Side-chain swaps in an antibody Fv against sporulation protein YqfC

The target was sporulation protein YqfC from Clostridiales Family XVII. Incertae Sedis.

Target (residues unprefixed): MSGKGRTIQRFTEILEIPPEVLVNVPRVEVVGHLQFRVENHRGLEQYEPHRVVLRIPDGRLIVTGRELVIGWIDKNELLVTGQVRSLVFKAGNL

Starting Fv (heavy chain H:, light chain L:, each numbered sequentially): VH: QVQLVQSGAEVKKPGSSVKVSCKASGYTFTFNAIEWVRQAPGQGLEWMGIIDPIDGYTDYNQRFKGRVTITADESTSTAYMELSSLRSEDTAVYYCARANEAYGRSLDLWGQGTLVTVSS VL: DIVMTQTPLSLSVTPGQPASISCRSSQSLVGEFLLGYLHWYLQKPGQSPQLLIYEVSNRFSGVPDRFSGSGSGTDFTLKISRVEAEDVGVYYCMQYKNSTATFGQGTKLEIK

Predicted starting complex, target first:
């Protein structure tokens, strides 16, 4: 087996995530420091132009920045634009 | 074993300041916010403010803004509330409490309270 | 600021009888997009407050099932199906929204 064939086979074996796992984790997309989008959140707990806090299944997502503006929000999705400085996942505590 | 232990009672003169400590044990200090609540004699509970040790965020009841400073020292797992320019109406029991993230930031753990008496 | 109004402010109950305490917020706790929380606390004589009910209707660990919470929007209720002597104290509702909190005035429960 040549290294070329094995390399290609290795990349095509990337793990498929079961659908039931995907409904239980937040999915976060960040475009540079200009915006972020979150899917599978459990609610917006705090909004200020410098701090956004979301409830998620495993804890909280804390986003800091400047001039943060909610673009849209529904039960499953949040879009925020502005200058994003940090995103921190705060794990749930037992 | 999970507990919040506050500093002892204090007697203060009007115009001075008081700093009450709140030491957490039995859980990871940065995982939950600490809030401060006071209760004047014969009165109800009054929310004063919050600190989130994870990022140092604070917010205050506007009634106290300018006179209250809430801080935390992660290395000692201790939160502090300082109230300045004391008046006789600041005589109260001051509580710290843990805001539990798993329970809608409800106050699931309370300190024993610290009596602060302001008298001439 | 959200104002929380409790009724009644004082309640005297014969042991074994039910009790009901109302809490009304000046604004809906279920806002357009901001998640708000409503909790109930009991302060027994000479003690620190203790959590009874979190997020409207969930009993905290160790709280007897004779305590129940309900409500939505601006109107919330704590019920005790059969009052016992150990239930004496002052009951507070608390609203938590956007990093700040407000307590109701409290409802004192006494035994006849």
């Amino acid at each position: 087996m040549s290294g070329k064939g094995r390399t290609i086979q290795r990349f095509t074996e990337i793990l498929e995530i079961p659908p039931e796992v995907l409904v239980n984790v937040p999915r976060v997309e960040v475009v540079g420091h200009l915006q972020f989008r979150v899917e599978n959140h459990r609610g917006l707990e705090q909004y200020e132009p410098h701090r956004v806090v979301l409830r998620i299944p495993d804890g909280r997502l804390i986003v800091t920045g400047r001039e943060l503006v909610i673009g849209w929000i529904d039960k499953n999705e949040l879009l925020v634009t502005g200058q994003v400085r940090s995103l921190v996942f705060k794990a749930g505590n037992l | 074993q999970v507990q919040l232990v506050q500093s002892g009672a204090e007697v203060k003169k009007p115009g001075s300041s008081v700093k009450v400590s709140c030491k957490a044990s039995g859980y990871t200090f940065t995982f939950n916010a600490i809030e401060w609540v006071r209760q004047a004699p014969g009165q109800g509970l009054e929310w004063m403010g919050i600190i989130d040790p994870i990022d140092g965020y604070t917010d205050y009841n506007q009634r106290f803004k300018g006179r209250v400073t809430i801080t935390a020292d992660e290395s000692t797992s201790t939160a502090y509330m300082e109230l300045s320019s004391l008046r006789s109406e600041d005589t109260a029991v001051y509580y710290c409490a843990r805001a539990n993230e798993a329970y809608g930031r409800s106050l699931d753990l309370w300190g024993q309270g610290t009596l602060v008496t302001v008298s001439s | 600021d959200i104002v929380m109004t409790q009724t009644p402010l004082s309640l005297s109950v014969t042991p074994g009888q039910p009790a009901s305490i109302s809490c009304r917020s000046s604004q809906s706790l279920v806002g357009e997009f901001l998640l708000g929380y409503l909790h109930w606390y009991l302060q027994k004589p000479g003690q620190s407050p203790q959590l009874l009910i979190y997020e409207v209707s969930n009993r905290f660990s160790g709280v007897p099932d004779r305590f129940s919470g309900s409500g939505s929007g601006t109107d919330f209720t704590l019920k005790i199906s059969r009052v016992e002597a150990e239930d004496v104290g002052v009951y507070y509702c608390m609203q938590y929204k956007n990093s700040t909190a407000t307590f109701g005035q409290g409802t004192k429960l006494e035994i006849k």

All structures and binding effects described here were predicted by computation, and none was measured.

The first variant put glutamate in place of H:Asp55, which formed a salt bridge with target Arg51, and methionine in place of L:Ser99, which lay against Gln46. Predicted affinity was far lower than for the starting design, which remained the running best. The complex could not be modelled reliably, so contacts offered no explanation.

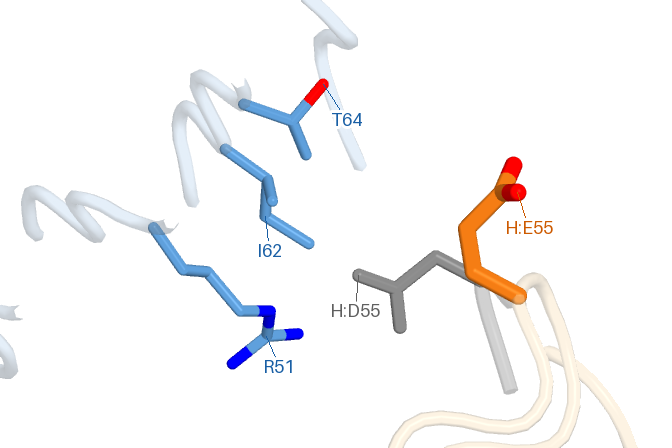
Glutamate in place of H:Asp55, overlaid on the earlier pose near Arg51, Ile62 and Thr64, with the old side chain gray, the new one orange and target residues blue. Here and below, any dashes link polar atoms that lie close in one sampled model; the text follows the consensus of the predictions, so the two can differ.

Tyrosine was tried in place of H:Arg105, a CDR-H3 residue whose positive charge sat close to Arg60. The swap was predicted to improve binding and was carried forward. The tyrosine rested against Glu45 and hydrogen-bonded to both Glu45 and Arg60, while H:Glu101 traded its salt bridge to Arg60 for a backbone hydrogen bond. A neutral ring whose hydroxyl both donates and accepts hydrogen bonds probably suited this patch of mixed charge.

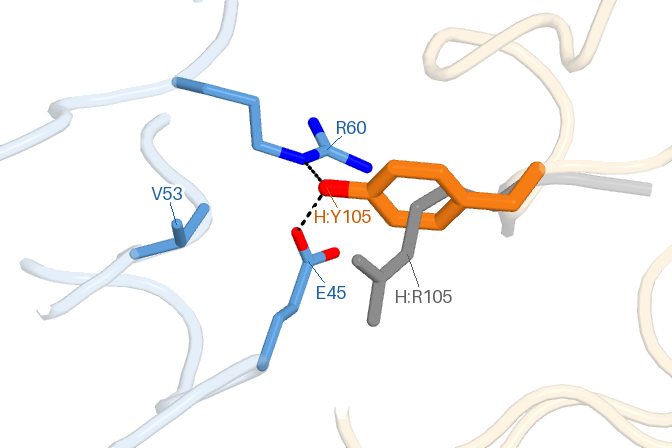
Tyrosine in place of H:Arg105, with Glu45, Val53 and Arg60.

Histidine in place of L:Tyr37 was paired with glutamate in place of L:Ser99. The CDR-L1 tyrosine had hydrogen-bonded to Glu45, and the serine had grazed Glu45, Gln46 and Glu48. A large predicted loss followed, with no dependable binding geometry. Either losing the hydroxyl or adding an acid near two target glutamates could have contributed.

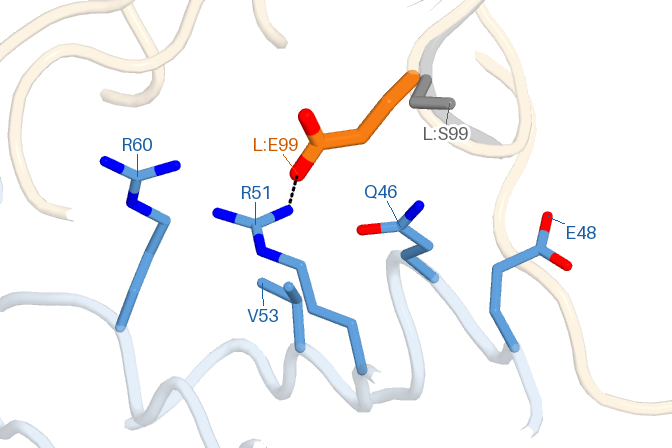
Glutamate in place of L:Ser99, with Gln46, Glu48 and Arg51.

Another variant had asparagine in place of H:Asp52 and glutamate in place of L:Asn98. The CDR-H2 aspartate had bridged Arg51 and Lys90, while the CDR-L3 asparagine had touched Gln46 and hydrogen-bonded to the Tyr47 backbone. Predicted affinity was much lower. The Fv's placement was uncertain, though neutralizing an acid between two basic residues was a plausible cost.

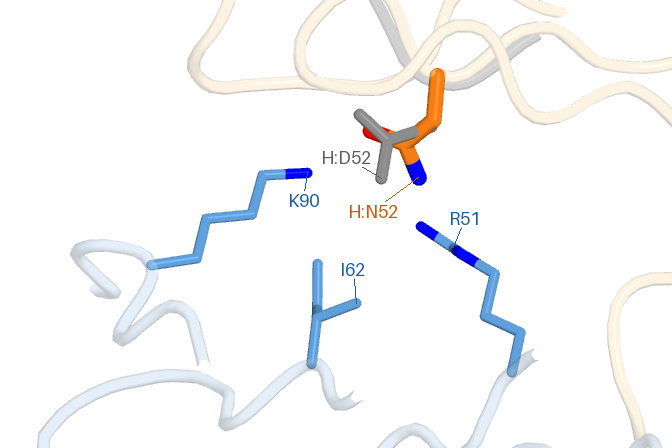
Asparagine in place of H:Asp52, overlaid on the earlier pose near Arg51, Ile62 and Lys90.

Glutamate was then tested in place of H:Tyr105, the hydrogen-bond partner of Glu45 and Arg60. This was predicted to impair binding. The acid formed a salt bridge with Arg60 but also approached Glu45, and that repulsion, with the loss of the ring, apparently outweighed the new pairing.

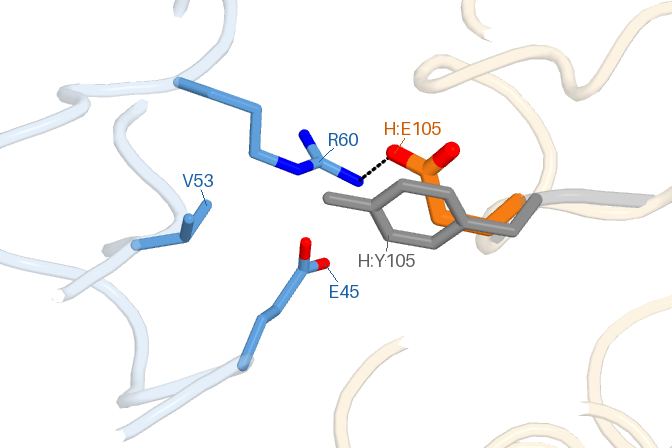
Glutamate in place of H:Tyr105, with Glu45, Val53 and Arg60.

Arginine in place of H:Tyr57 came with leucine in place of L:Asn98. The CDR-H2 tyrosine had lain across Gln46, Glu48 and Arg51, hydrogen-bonding to the first two, and the asparagine had held the Tyr47 backbone. The predicted loss was large, and no trustworthy complex emerged. Leucine's side chain cannot hydrogen-bond, and arginine may have repelled Arg51.

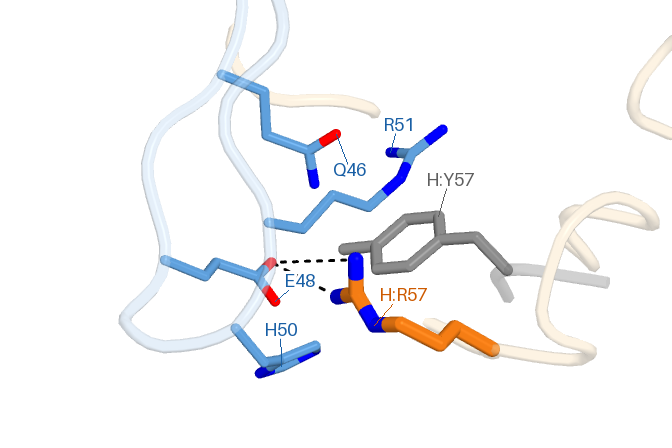
Arginine in place of H:Tyr57, with Gln46, Glu48, His50 and Arg51.

Next came tyrosine in place of H:Asp55, a partner of Arg51, and serine in place of L:Leu35, which contacted Gly43 and Glu45 and shared a backbone hydrogen bond with Leu44. Predicted affinity was far lower. The model was too uncertain to interpret, although the swaps removed both a charge and a nonpolar surface.

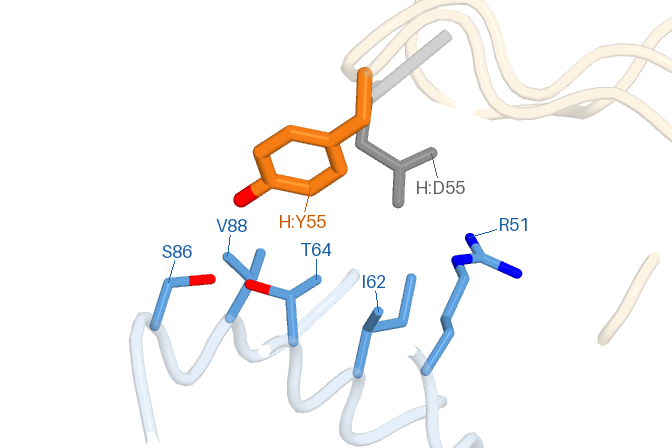
Tyrosine in place of H:Asp55, overlaid on the earlier pose near Arg51, Ile62, Thr64 and Val88.

A single swap put lysine in place of L:Tyr37, which leaned on Glu45 and hydrogen-bonded to it. The result was a predicted loss. Despite its complementary charge, lysine found no lasting partner, and L:Leu35 lost its Gly43 contact and its backbone bond to Leu44. The ring may therefore have helped seat the surrounding loop.

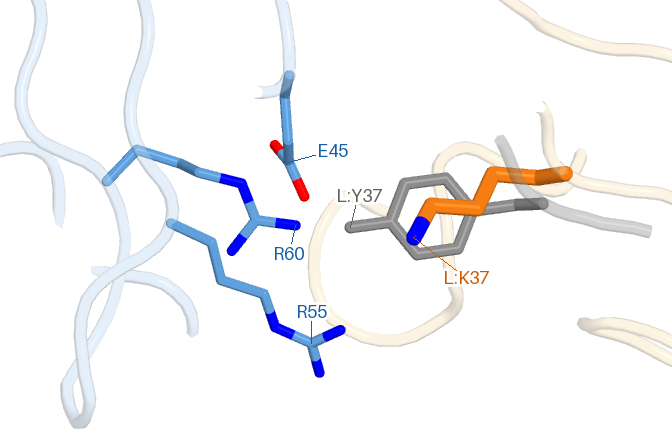
Lysine in place of L:Tyr37, with Glu45, Arg55 and Arg60.

Histidine in place of H:Tyr57 was combined with lysine in place of H:Tyr105. The former tyrosine had hydrogen-bonded to Gln46 and Glu48, the latter to Glu45 and Arg60. The pair was predicted to impair binding severely. No reliable arrangement was found, perhaps because two anchoring side chains were changed at once.

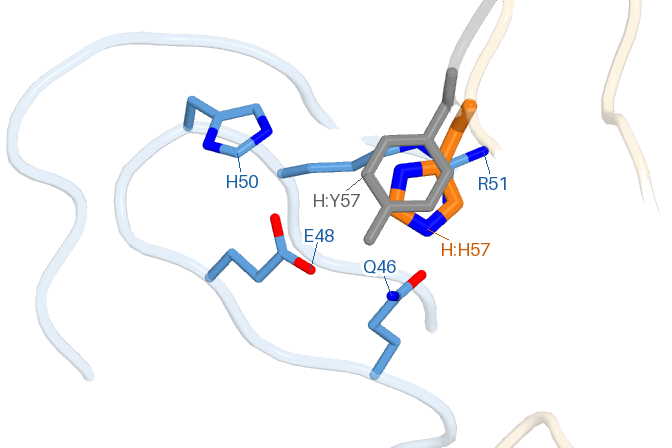
Histidine in place of H:Tyr57, with Gln46, Glu48, His50 and Arg51.

In CDR-H1, asparagine went in place of H:Phe31, which rested on Ala91 and Leu94, and serine in place of H:Asn32, which only brushed Lys90. Predicted affinity was higher, and this variant became the running best. H:Asn31 lay against Ala91 and Gly92, H:Ser32 hydrogen-bonded to Asn93, and H:Tyr27 and H:Ile54 gained contacts with Asn93 and Val88, respectively. Smaller polar residues seemed to fit the target's C-terminal loop better, though neither swap was tested alone.

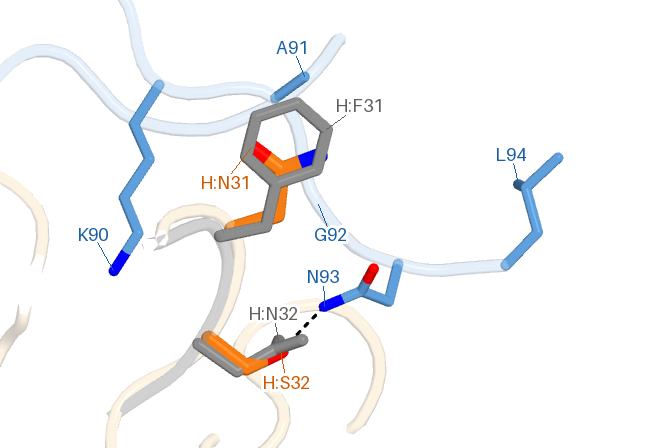
Asparagine in place of H:Phe31 and serine in place of H:Asn32, with Lys90 through Leu94.

Histidine in place of H:Asn31, beside Ala91 and Gly92, accompanied tryptophan in place of H:Tyr57, the partner of Gln46, Glu48 and Arg51. Predicted affinity was lower. Histidine kept the existing contacts and added a backbone hydrogen bond to Asn93, whereas tryptophan touched Gln46 and Arg51 but made neither of tyrosine's hydrogen bonds. Those missing bonds were a likely contributor.

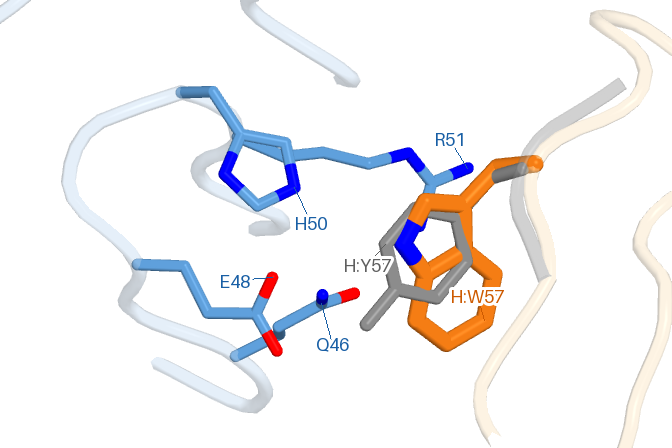
Tryptophan in place of H:Tyr57, with Gln46, Glu48, His50 and Arg51.

Arginine was also tried alone in place of H:Tyr57, which still spanned Gln46, Glu48 and Arg51. It gave a large predicted loss. The arginine hydrogen-bonded to His50 but abandoned Gln46 and Glu48 and lay close to Arg51, and several heavy-chain contacts elsewhere disappeared. Charge repulsion probably compounded the loss of tyrosine's bonds.

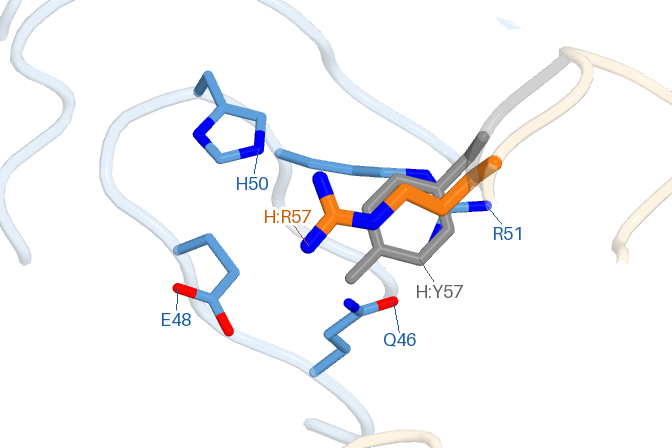
Arginine in place of H:Tyr57, with Gln46, Glu48, His50 and Arg51.

Glycine was put in place of L:Ser99, which sat against Gln46. Predicted affinity was essentially unchanged, and the running best kept its serine. Glycine only skimmed Gln46, suggesting that the serine side chain contributed little.

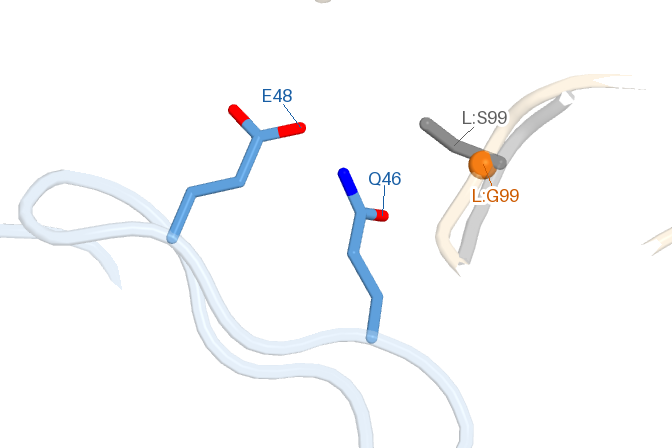
Glycine in place of L:Ser99, with Gln46 and Glu48.

A further variant carried arginine in place of H:Tyr105 and glycine in place of L:Asn98. The tyrosine had linked Glu45 and Arg60, and the asparagine had bonded to the backbones of Glu45 and Tyr47. Together the swaps were predicted to impair binding. Arginine again stood beside Arg60, and glycine scarcely reached Glu45, so repulsion and lost hydrogen bonds may both have mattered.

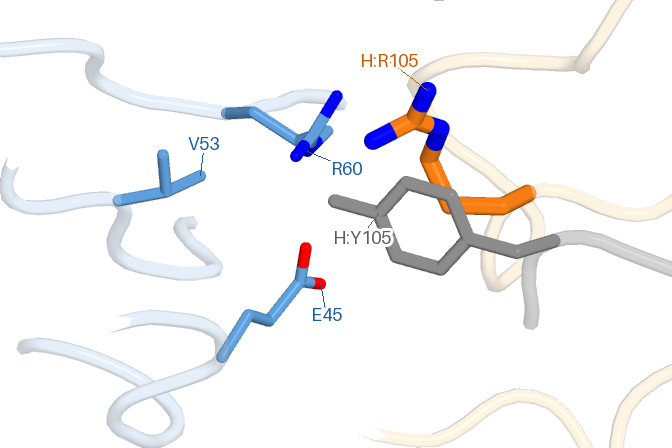
Arginine in place of H:Tyr105, with Glu45, Val53 and Arg60.

Leucine in place of H:Thr28 and tryptophan in place of H:Ala33 changed residues in faint contact with Asn93 and Lys90, respectively. The outcome was a predicted loss. Leucine made no persistent contact, while tryptophan reached Arg51. H:Asn31 gained bonds to Asn93, but H:Tyr27 left Asn93, H:Ile54 left Val88, and L:Glu55 lost a salt bridge with Arg55. The added bulk may have shifted the interface.

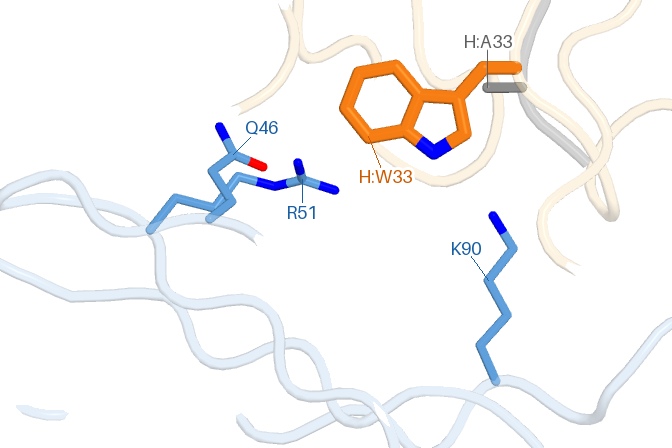
Tryptophan in place of H:Ala33, with Gln46, Arg51 and Lys90.

In CDR-L3, tryptophan went in place of L:Lys97 and serine in place of L:Ala101, neither of which consistently touched the target. There was a predicted gain, and both swaps entered the running best. The new residues made no stable contact either, so the contacts did not explain the result.

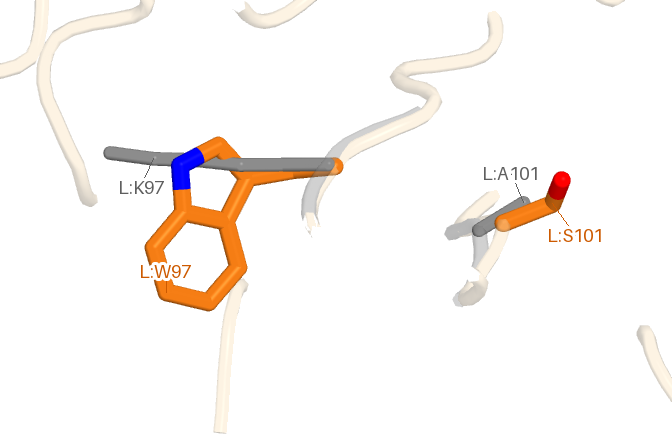
Tryptophan in place of L:Lys97 and serine in place of L:Ala101, with no target residue near enough to draw.

Valine in place of H:Asp52, which bridged Arg51 and Lys90, was joined by arginine in place of H:Tyr105, which bonded to Glu45 and Arg60. Predicted affinity was far lower. Valine hardly met Arg51, arginine had no regular partner, and H:Tyr27 and H:Ser32 lost hold of Asn93. A new salt bridge from H:Glu101 to Arg51 apparently could not compensate.

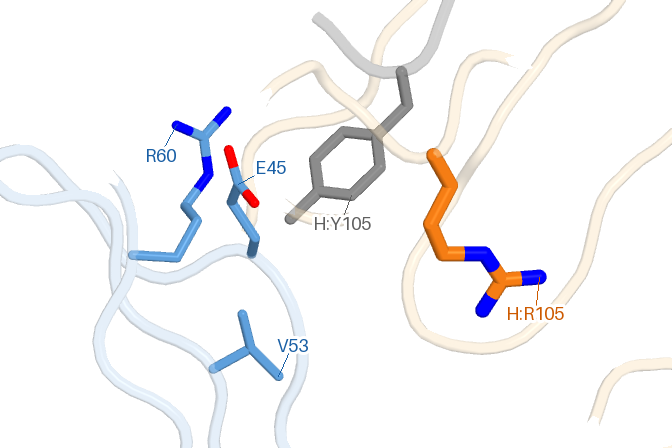
Arginine in place of H:Tyr105, with Glu45, Val53 and Arg60.

The best design overall differed from the start by H:Asn31, H:Ser32, H:Tyr105, L:Trp97 and L:Ser101. Its predicted affinity was far higher, and its interface was modelled with confidence.

Final Fv: VH: QVQLVQSGAEVKKPGSSVKVSCKASGYTFTNSAIEWVRQAPGQGLEWMGIIDPIDGYTDYNQRFKGRVTITADESTSTAYMELSSLRSEDTAVYYCARANEAYGYSLDLWGQGTLVTVSS VL: DIVMTQTPLSLSVTPGQPASISCRSSQSLVGEFLLGYLHWYLQKPGQSPQLLIYEVSNRFSGVPDRFSGSGSGTDFTLKISRVEAEDVGVYYCMQYWNSTSTFGQGTKLEIK

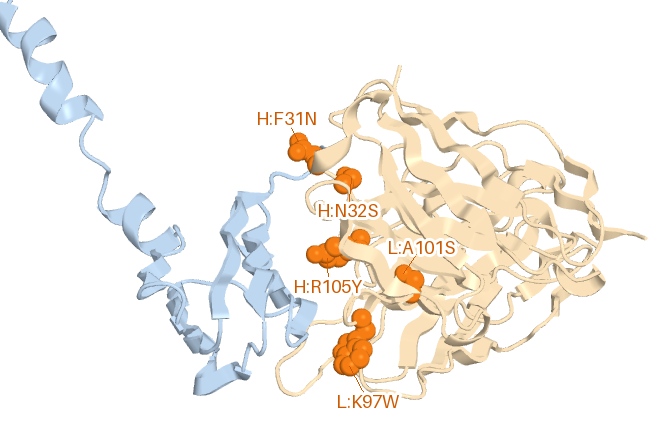
The final complex, with the target pale blue, the binder pale orange and side chains that differ from the start as orange spheres.

The predictions favored tyrosines where YqfC presented polar residues of mixed charge: H:Tyr57 at Gln46, Glu48 and Arg51, H:Tyr105 between Glu45 and Arg60, and L:Tyr37 at Glu45. Single swaps supported all three. Paired swaps, which were less conclusive, favored H:Asp52 facing Arg51 and Lys90, H:Asp55 facing Arg51, L:Leu35 and L:Asn98 along the stretch from Gly43 to Tyr47, and small polar residues at H:31 and H:32 beside the C-terminal loop. L:Trp97 with L:Ser101 was favored for no visible reason. L:Phe33 and L:Leu34 supplied nonpolar contact around Leu44, and H:Glu101 paired with Lys90, but these were never varied.

The predictions argued against charged replacements for the three tyrosines, even where an opposite charge lay nearby. More tentatively, they disfavored neutral residues at H:52 and added bulk at H:33. Position L:99 tolerated glycine, whereas longer side chains there appeared only in variants with large predicted losses.